# Nanobody mutations at the interface with a VapC family toxin

The target is a type II toxin-antitoxin system VapC family toxin from Glycomyces.

Target sequence: MIFYMDSCALIKLIKSESESAALRAWMKGLGAEDAMATSELTELELTRTLTRHGYSAEEASERVNSTLDLLGVVEYTRVVLRTAISYRIQRLGTLDSIHLATAELFRFQLGAFVTYDKELTAAAEHQGLQVIAPGAA

Starting nanobody, numbered sequentially along its chain: QVQLVESGGGLVQAGGSLRLSCAASGSMFSIREMGWYRQAPGKQRELVAAIRRSGKTNYADSVKGRFTISRDNAKNTVYLQMNSLKPGDTAVYYCNLEIQGLWGLEEYWGQGTQVTVSS

Modelled complex:
């Protein structure tokens, strides 16, 4: 199965947050037939988040690249753009629409969409995707 | 499928310059690393220079200060500017890509381009 990871999930692998241990345990439970994927735009989001938290350019680059080495990184394409434009969900932000559209490339092999963002969860469920947030209450 | 188009090789006098390029197409996944390897007759293929999507570079000691690697992520193209060429730089130069797919890193090689440095 394929598991799509958004930036709020992946940041927990870089910054220790309350859900980080549960997320890592969930990832360890994945089998050889399972894979994780994200958008190339996640690199931007992680880099901006670490910058806002005072990481040096070198440290931010190292942490972001180490994290992205764990999974498939999907290029932003016109197919993704057109899918993101097609959404009629009022509470869906621009970058979240790109995450959702990227995950839909794998719809028939998708085990879950992994996010901790409530509005993105609602949007993904609206599109018929299963959502998980390991360790969330 | 992933396709690589290499260019820029040839014959040059010692002290001269050449610029190699390699354009990639056909993958839905981000190219993690692009680079150049070279192989001289009777020798093992060796890394010359590599560049990550972030712009971080890695050079072989034998080319530091003379060769510059760069990439244009919008075109998925890597360039190797080779200055102050020496006869010892004579080799077939191969473009190399590492692509992060769902099932791990996938490696792709160009067909090679000959660089010959005359004394």
């Amino acid at each position: 199965m394929i598991f799509y990871m958004d930036s709020c999930a992946l940041i927990k692998l870089i910054k220790s947050e309350s859900e980080s241990a549960a997320l890592r345990a969930w990832m360890k439970g994945l089998g050889a037939e399972d894979a994780m994927a994200t958008s190339e735009l996640t690199e931007l989001e992680l880099t901006r988040t670490l910058t806002r938290h005072g990481y040096s350019a070198e440290e931010a680059s190292e942490r972001v690249n180490s994290t992205l080495d764990l999974l498939g990184v999907v290029e932003y394409t016109r197919v993704v753009l057109r899918t993101a434009i097609s959404y009629r969900i009022q509470r869906l932000g621009t970058l979240d629409s790109i995450h959702l559209a990227t995950a839909e490339l794998f719809r028939f092999q998708l085990g879950a969409f992994v996010t901790y963002d409530k509005e993105l969860t609602a949007a993904a469920e609206h599109q018929g995707l299963q959502v998980i947030a390991p360790g969330a209450a | 499928q992933v396709q690589l188009v290499e260019s820029g090789g040839g014959l040059v006098q010692a002290g001269g310059s050449l610029r190699l390029s390699c354009a990639a197409s056909g993958s839905m996944f981000s190219i993690r690393e692009m680079g150049w390897y070279r192989q001289a007759p009777g020798k093992q293929r060796e890394l010359v220079a590599a560049i990550r999507r972030s712009g971080k570079t890695n050079y072989a000691d034998s080319v530091k200060g003379r060769f510059t690697i760069s990439r244009d992520n919008a075109k998925n193209t890597v360039y190797l500017q080779m200055n102050s060429l020496k006869p010892g730089d004579t080799a077939v130069y191969y473009c190399n890509l590492e692509i992060q797919g769902l099932w791990g890193l996938e490696e792709y090689w160009g067909q090679g381009t000959q660089v010959t440095v005359s004394s």

Every structure and binding outcome described here comes from computation rather than experiment.

## The polar face around target N65 and D69

The first candidate carries R32D in CDR1, where the binder's arginine forms a salt bridge with target D69. Predicted binding gets far worse than that of the starting design, which remains the reference, the best design so far. The variant cannot be placed on the target with confidence. The likely reason is that reversing the charge replaces an attraction to D69 with repulsion between two carboxylates.

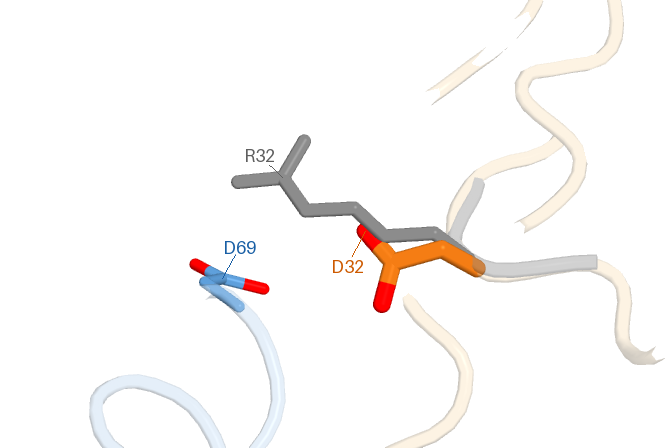
R32D is laid onto the starting pose beside target D69, with the old side chain gray, the new one orange and the target blue. Here and below, any dashes link polar atoms that lie close in one sampled model; only those that persist from model to model count as bonds in the text.

The next mutation, S54Q, replaces a CDR2 serine that only grazes target N65. Where it is made, the binder's computed affinity climbs, and this candidate becomes the reference. The glutamine lies against target E43 and N65 and hydrogen-bonds to both, presumably because its longer side chain brings a polar group within reach of these helical residues.

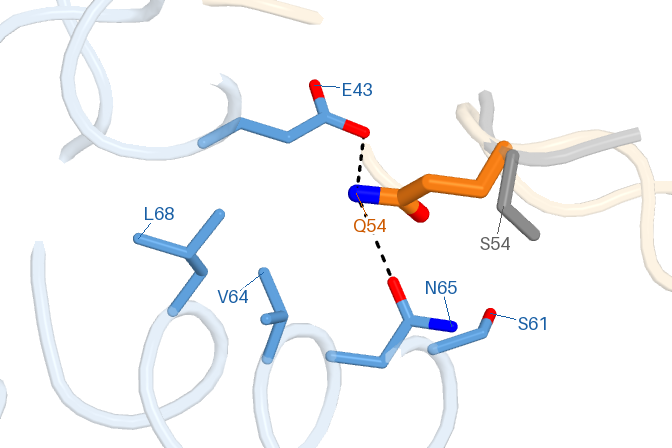
S54Q is shown with target E43, N65 and their neighbours.

S30T and Q100R are then made together. Binder S30 hydrogen-bonds to target E40 and meets V73 through both packing and a backbone hydrogen bond, while Q100 in CDR3 rests against target D69. With this pair, the binder is predicted to bind more avidly, and both mutations are carried forward.

T30 keeps the backbone bond and packs against target E40, V73 and E75. R100 forms a salt bridge with target D69, hydrogen-bonds to N65 and the V73 backbone, and lies against L68 and V73. Elsewhere, binder R53 gains a salt bridge with target E40, and binder F29 gains contact with target V73 and F106. Arginine plausibly suits a site where an acid adjoins nonpolar residues, but the two contributions cannot be separated.

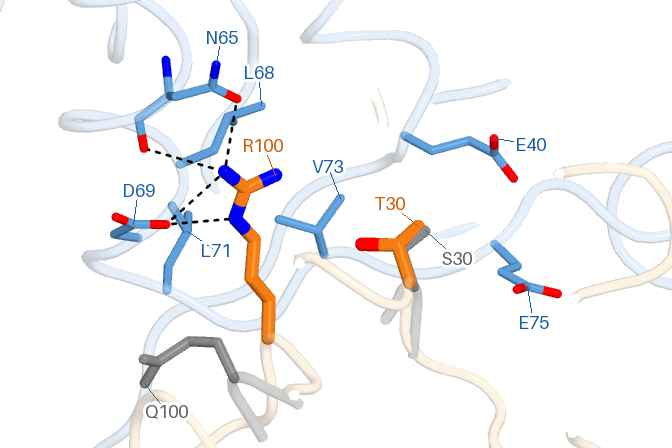
S30T and Q100R appear among target E40, N65, L68, D69, V73 and E75.

Another candidate combines R52K, at a CDR2 position with no lasting target contact, and L105I, at a CDR3 leucine that brushes target D69. For this variant, modelled binding persists essentially unchanged, and the reference is kept. K52 also finds no steady partner, I105 still only brushes D69, and binder F29 loses contact with target V73. Conservative changes at marginal positions seem to matter little.

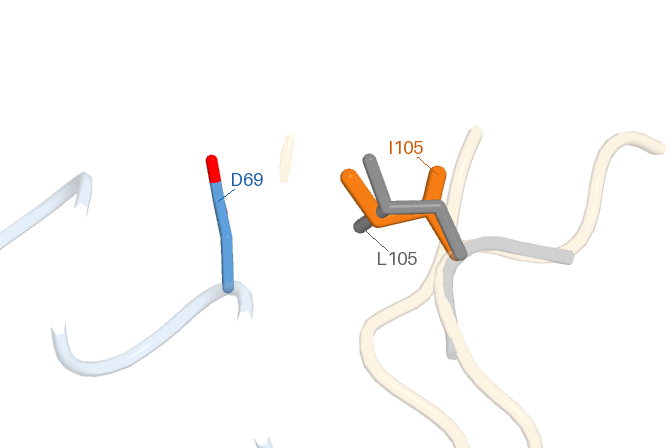
Binder mutation L105I is shown beside target D69.

T30R and R100H alter the binder threonine that lies against target E40, V73 and E75, and the arginine that engages target N65, L68, D69 and V73. When it comes to this pair, predicted binding gets much worse, and neither mutation is retained. R30 keeps its hold on target V73 and forms a salt bridge with E43, but H100 touches only target L70 and L71. Hydrogen bonds from binder N76 and G101 to target E75 and G72, respectively, also disappear. A shorter, largely neutral histidine probably cannot replace the arginine's network, although T30R may share the cost.

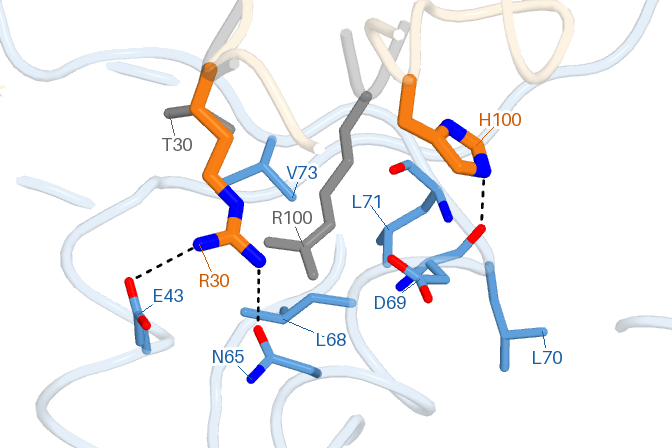
T30R and R100H are drawn with target E43, N65, D69, L70, L71 and V73.

## The rim and the patch around target F106

T57I is next paired with L105I. Binder T57 in CDR2 has no stable target partner, and binder L105 only skims target D69. Where both mutations are made, computed affinity is roughly preserved, and the reference stands. I57 remains unengaged, I105 now rests against D69, and the hydrogen bond from binder framework residue N76 to target E75 is lost. These shifts may be minor or may offset each other.

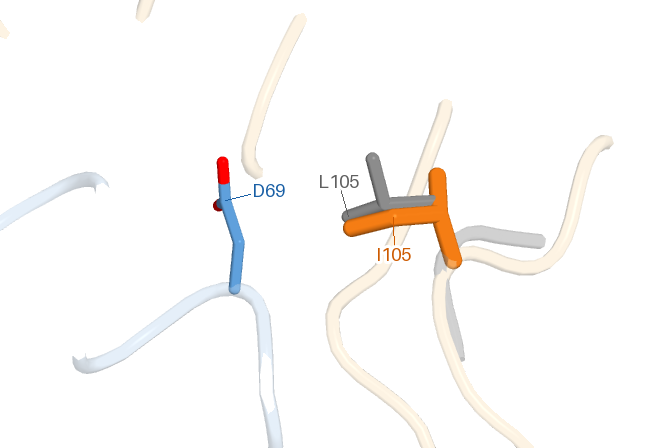
The binder's L105I mutation appears next to target D69.

T57I is then tested alone, again replacing the unengaged threonine. With it, the binder is expected to bind much as before, and the mutation is not adopted. Isoleucine makes no steady contact either, which suggests that this position lies outside the interface.

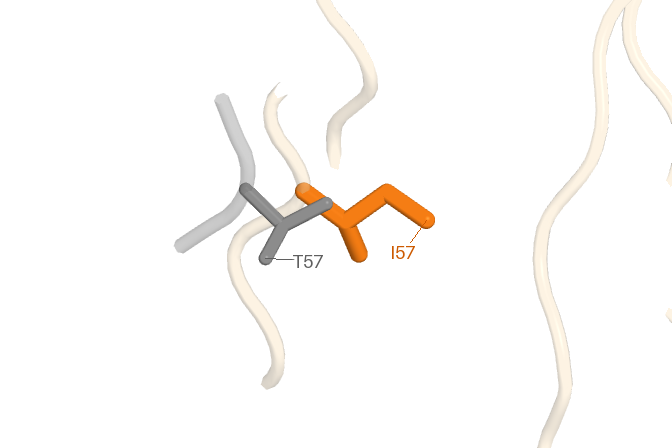
T57I is shown with no target residue near enough to draw.

The following candidate carries M28E and Q54S. Binder M28 in CDR1 lies against target V74, L105 and F106 and shares a backbone hydrogen bond with E75, while binder Q54 only grazes target N65 in this reference. Predicted binding deteriorates sharply, so the reference is unchanged. E28 keeps the backbone bond but none of the packing, and S54 has no lasting contact. A carboxylate is probably a poor match for this hydrophobic patch, though reversing the earlier favorable mutation at position 54 may also contribute.

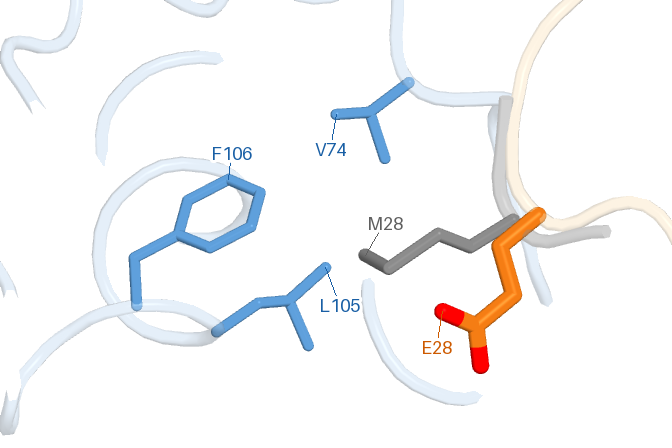
M28E is shown with target V74, L105 and F106.

W103R and L105I change two CDR3 residues that lightly touch target A32 and D69, respectively. Here modelled binding gets better, and the double mutant becomes the reference. R103 has no steady partner and I105 settles against D69, while binder F29 loses its contact with target V73 and binder N76 its bond to target E75. These contacts do not readily explain the gain. Since L105I made little difference in two earlier pairings, W103R or the combination is the likelier source.

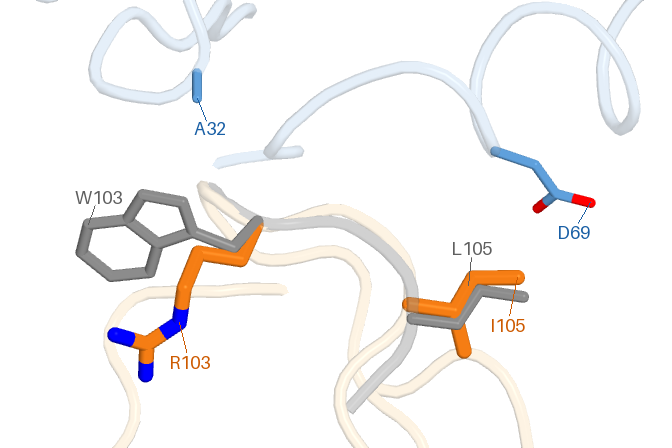
W103R and L105I are drawn with target A32 and D69.

## The strand from target G72 to V74 and its flanks

G101Y adds a side chain to a CDR3 glycine whose backbone hydrogen-bonds to that of target G72. Where it is made, predicted affinity falls, and glycine is retained. The backbone bond survives, and binder R103 even gains hydrogen bonds to the backbones of target A32 and E33, so the contacts leave the decline unexplained. The loop may need glycine's small size or conformational freedom.

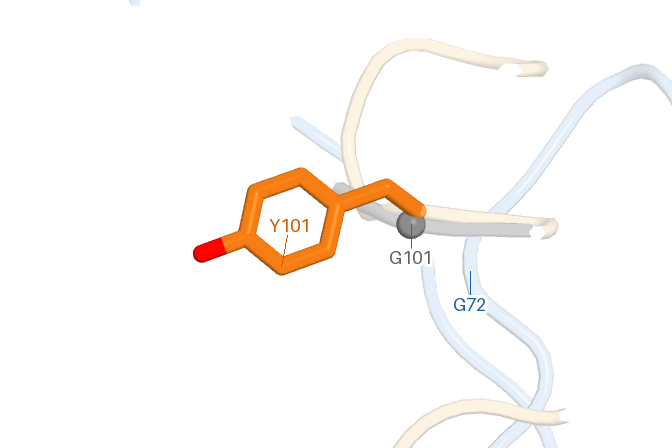
G101Y is shown beside target G72.

M28I and I105Y replace the binder methionine that covers target V74, L105 and F106, and the isoleucine that rests on target D69. With these mutations, the binder is predicted to bind far less avidly, and both are discarded. I28 keeps the backbone bond to target E75 but reaches only F106 within the patch, and Y105 makes no stable contact. Binder R32 also loses its packing against target D69, and binder R53 its salt bridge with target E43. Reduced coverage of the patch would fit the M28E candidate too, although neither mutation is tested alone.

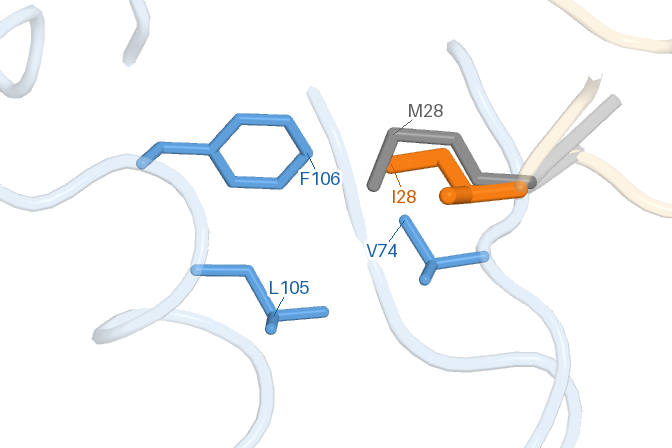
M28I appears with target V74, L105 and F106.

R100P and L102F both fall in CDR3, where R100 engages target N65, L68, D69 and V73, and L102 touches target A35. For this variant, computed binding deteriorates greatly, and the reference holds. P100 merely skims target L71, G72 and V73, whereas F102 spreads over target I2, A35 and F106. Binder R52 gains a salt bridge with target D69, but binder F29 and I105 lose contact with target F106 and D69, respectively. Proline lacks both arginine's charge and a backbone amide hydrogen, making it a plausible cause, though F102 may also displace F29.

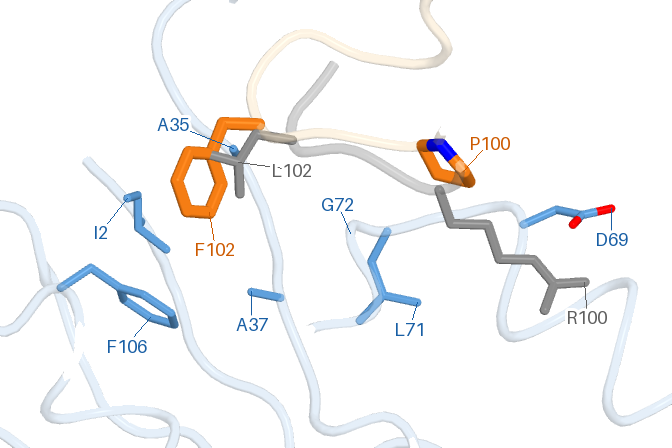
R100P and L102F are shown among target I2, A35, D69, L71, G72 and F106.

F29W and G101L enlarge the CDR1 phenylalanine that lies against target G72, V74 and F106, and the binder glycine bonded to target G72. When it comes to this combination, predicted binding gets far worse, and neither mutation is kept. W29 retains those contacts and adds target A37, but L101 loses the backbone bond, and binder R100 lets go of target N65, L68 and D69. New contacts from binder R52, Q54 and N76 evidently do not compensate. Bulk at position 101 may disturb CDR3, in keeping with G101Y, but a cost from tryptophan cannot be excluded.

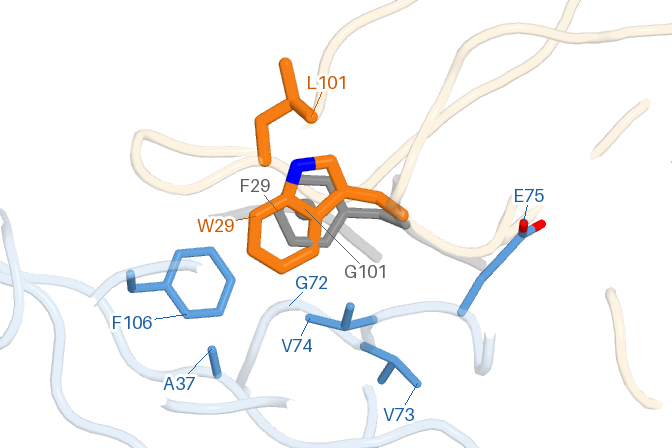
F29W and G101L are drawn with target A37, G72 through E75, and F106.

F29Y alone adds a hydroxyl to the binder ring that meets target G72, V74 and F106. Modelled affinity is approximately preserved, and the reference keeps phenylalanine. Y29 contacts G72 and V74 but no longer F106, and binder M28 loses contact with target L105. A similar ring against the strand appears to be sufficient.

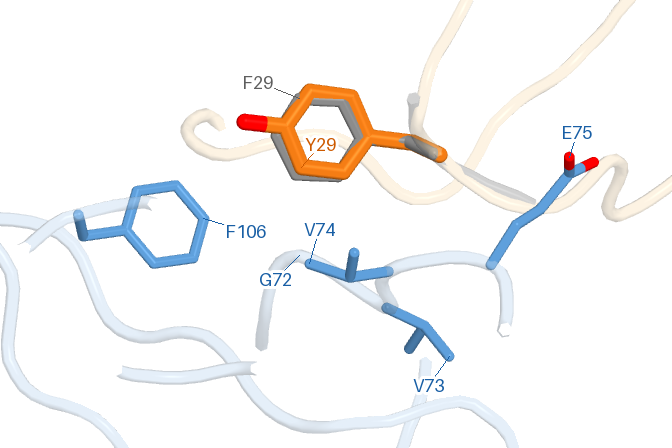
F29Y is shown with target G72 through E75 and F106.

S27T and I105T alter a CDR1 serine that grazes target E75 and the binder isoleucine resting on target D69. With this pair, the binder is expected to bind less avidly, and the reference stays. T27 still only grazes E75, and T105 has no steady contact, although binder N76 regains its hydrogen bond to E75. Lost packing at position 105 may contribute, but leucine made little contact there at no evident cost, so the explanation is incomplete.

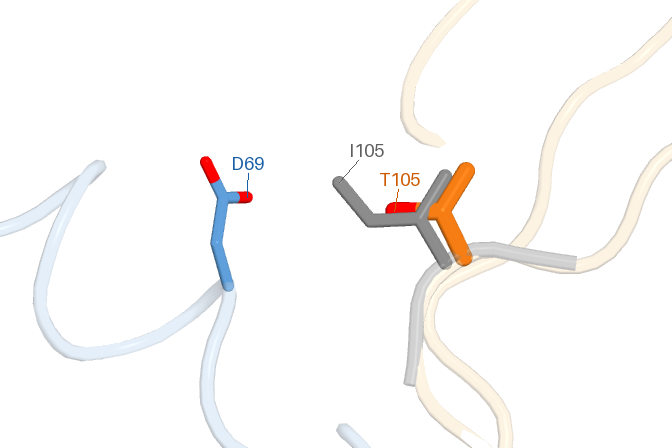
I105T appears beside target D69.

## The interface as a whole

The best design overall carries S30T, S54Q, Q100R, W103R and L105I. Its interface is modelled with confidence, and it is predicted to bind far better than the starting nanobody.

Final sequence: QVQLVESGGGLVQAGGSLRLSCAASGSMFTIREMGWYRQAPGKQRELVAAIRRQGKTNYADSVKGRFTISRDNAKNTVYLQMNSLKPGDTAVYYCNLEIRGLRGIEEYWGQGTQVTVSS

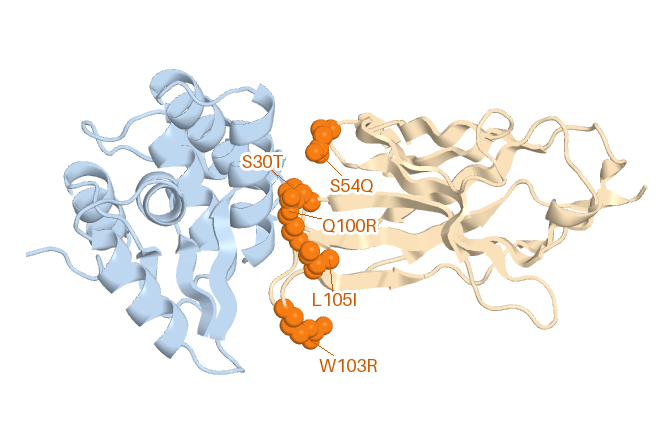
The final complex shows the target in pale blue and the binder in pale orange, with side chains that differ from the start as orange spheres.

The predictions favor a binder that hydrogen-bonds to the target backbone at G72, V73 and E75, using its own backbone at positions 28, 30, 100 and 101. Beside this segment, they favor positive charge against the target's acids: binder R32 and R100 at D69, and binder R53 at E40 and E43. A compact threonine fits at binder position 30, and glutamine is preferred to serine at 54, although its contacts vary between models.

On the hydrophobic side, the models favor a long nonpolar residue at binder position 28 against target V74, L105 and F106, with phenylalanine or tyrosine at 29. Binder L102 and I105 add peripheral packing, and arginine is accepted at 103, while positions 52 and 57 tolerate the mutations tried. The predictions argue most directly against an acid at binder position 32 and a bulky replacement for G101. On the less certain evidence of paired mutations, they also discourage replacing binder R100 or M28, or placing tyrosine or threonine at 105.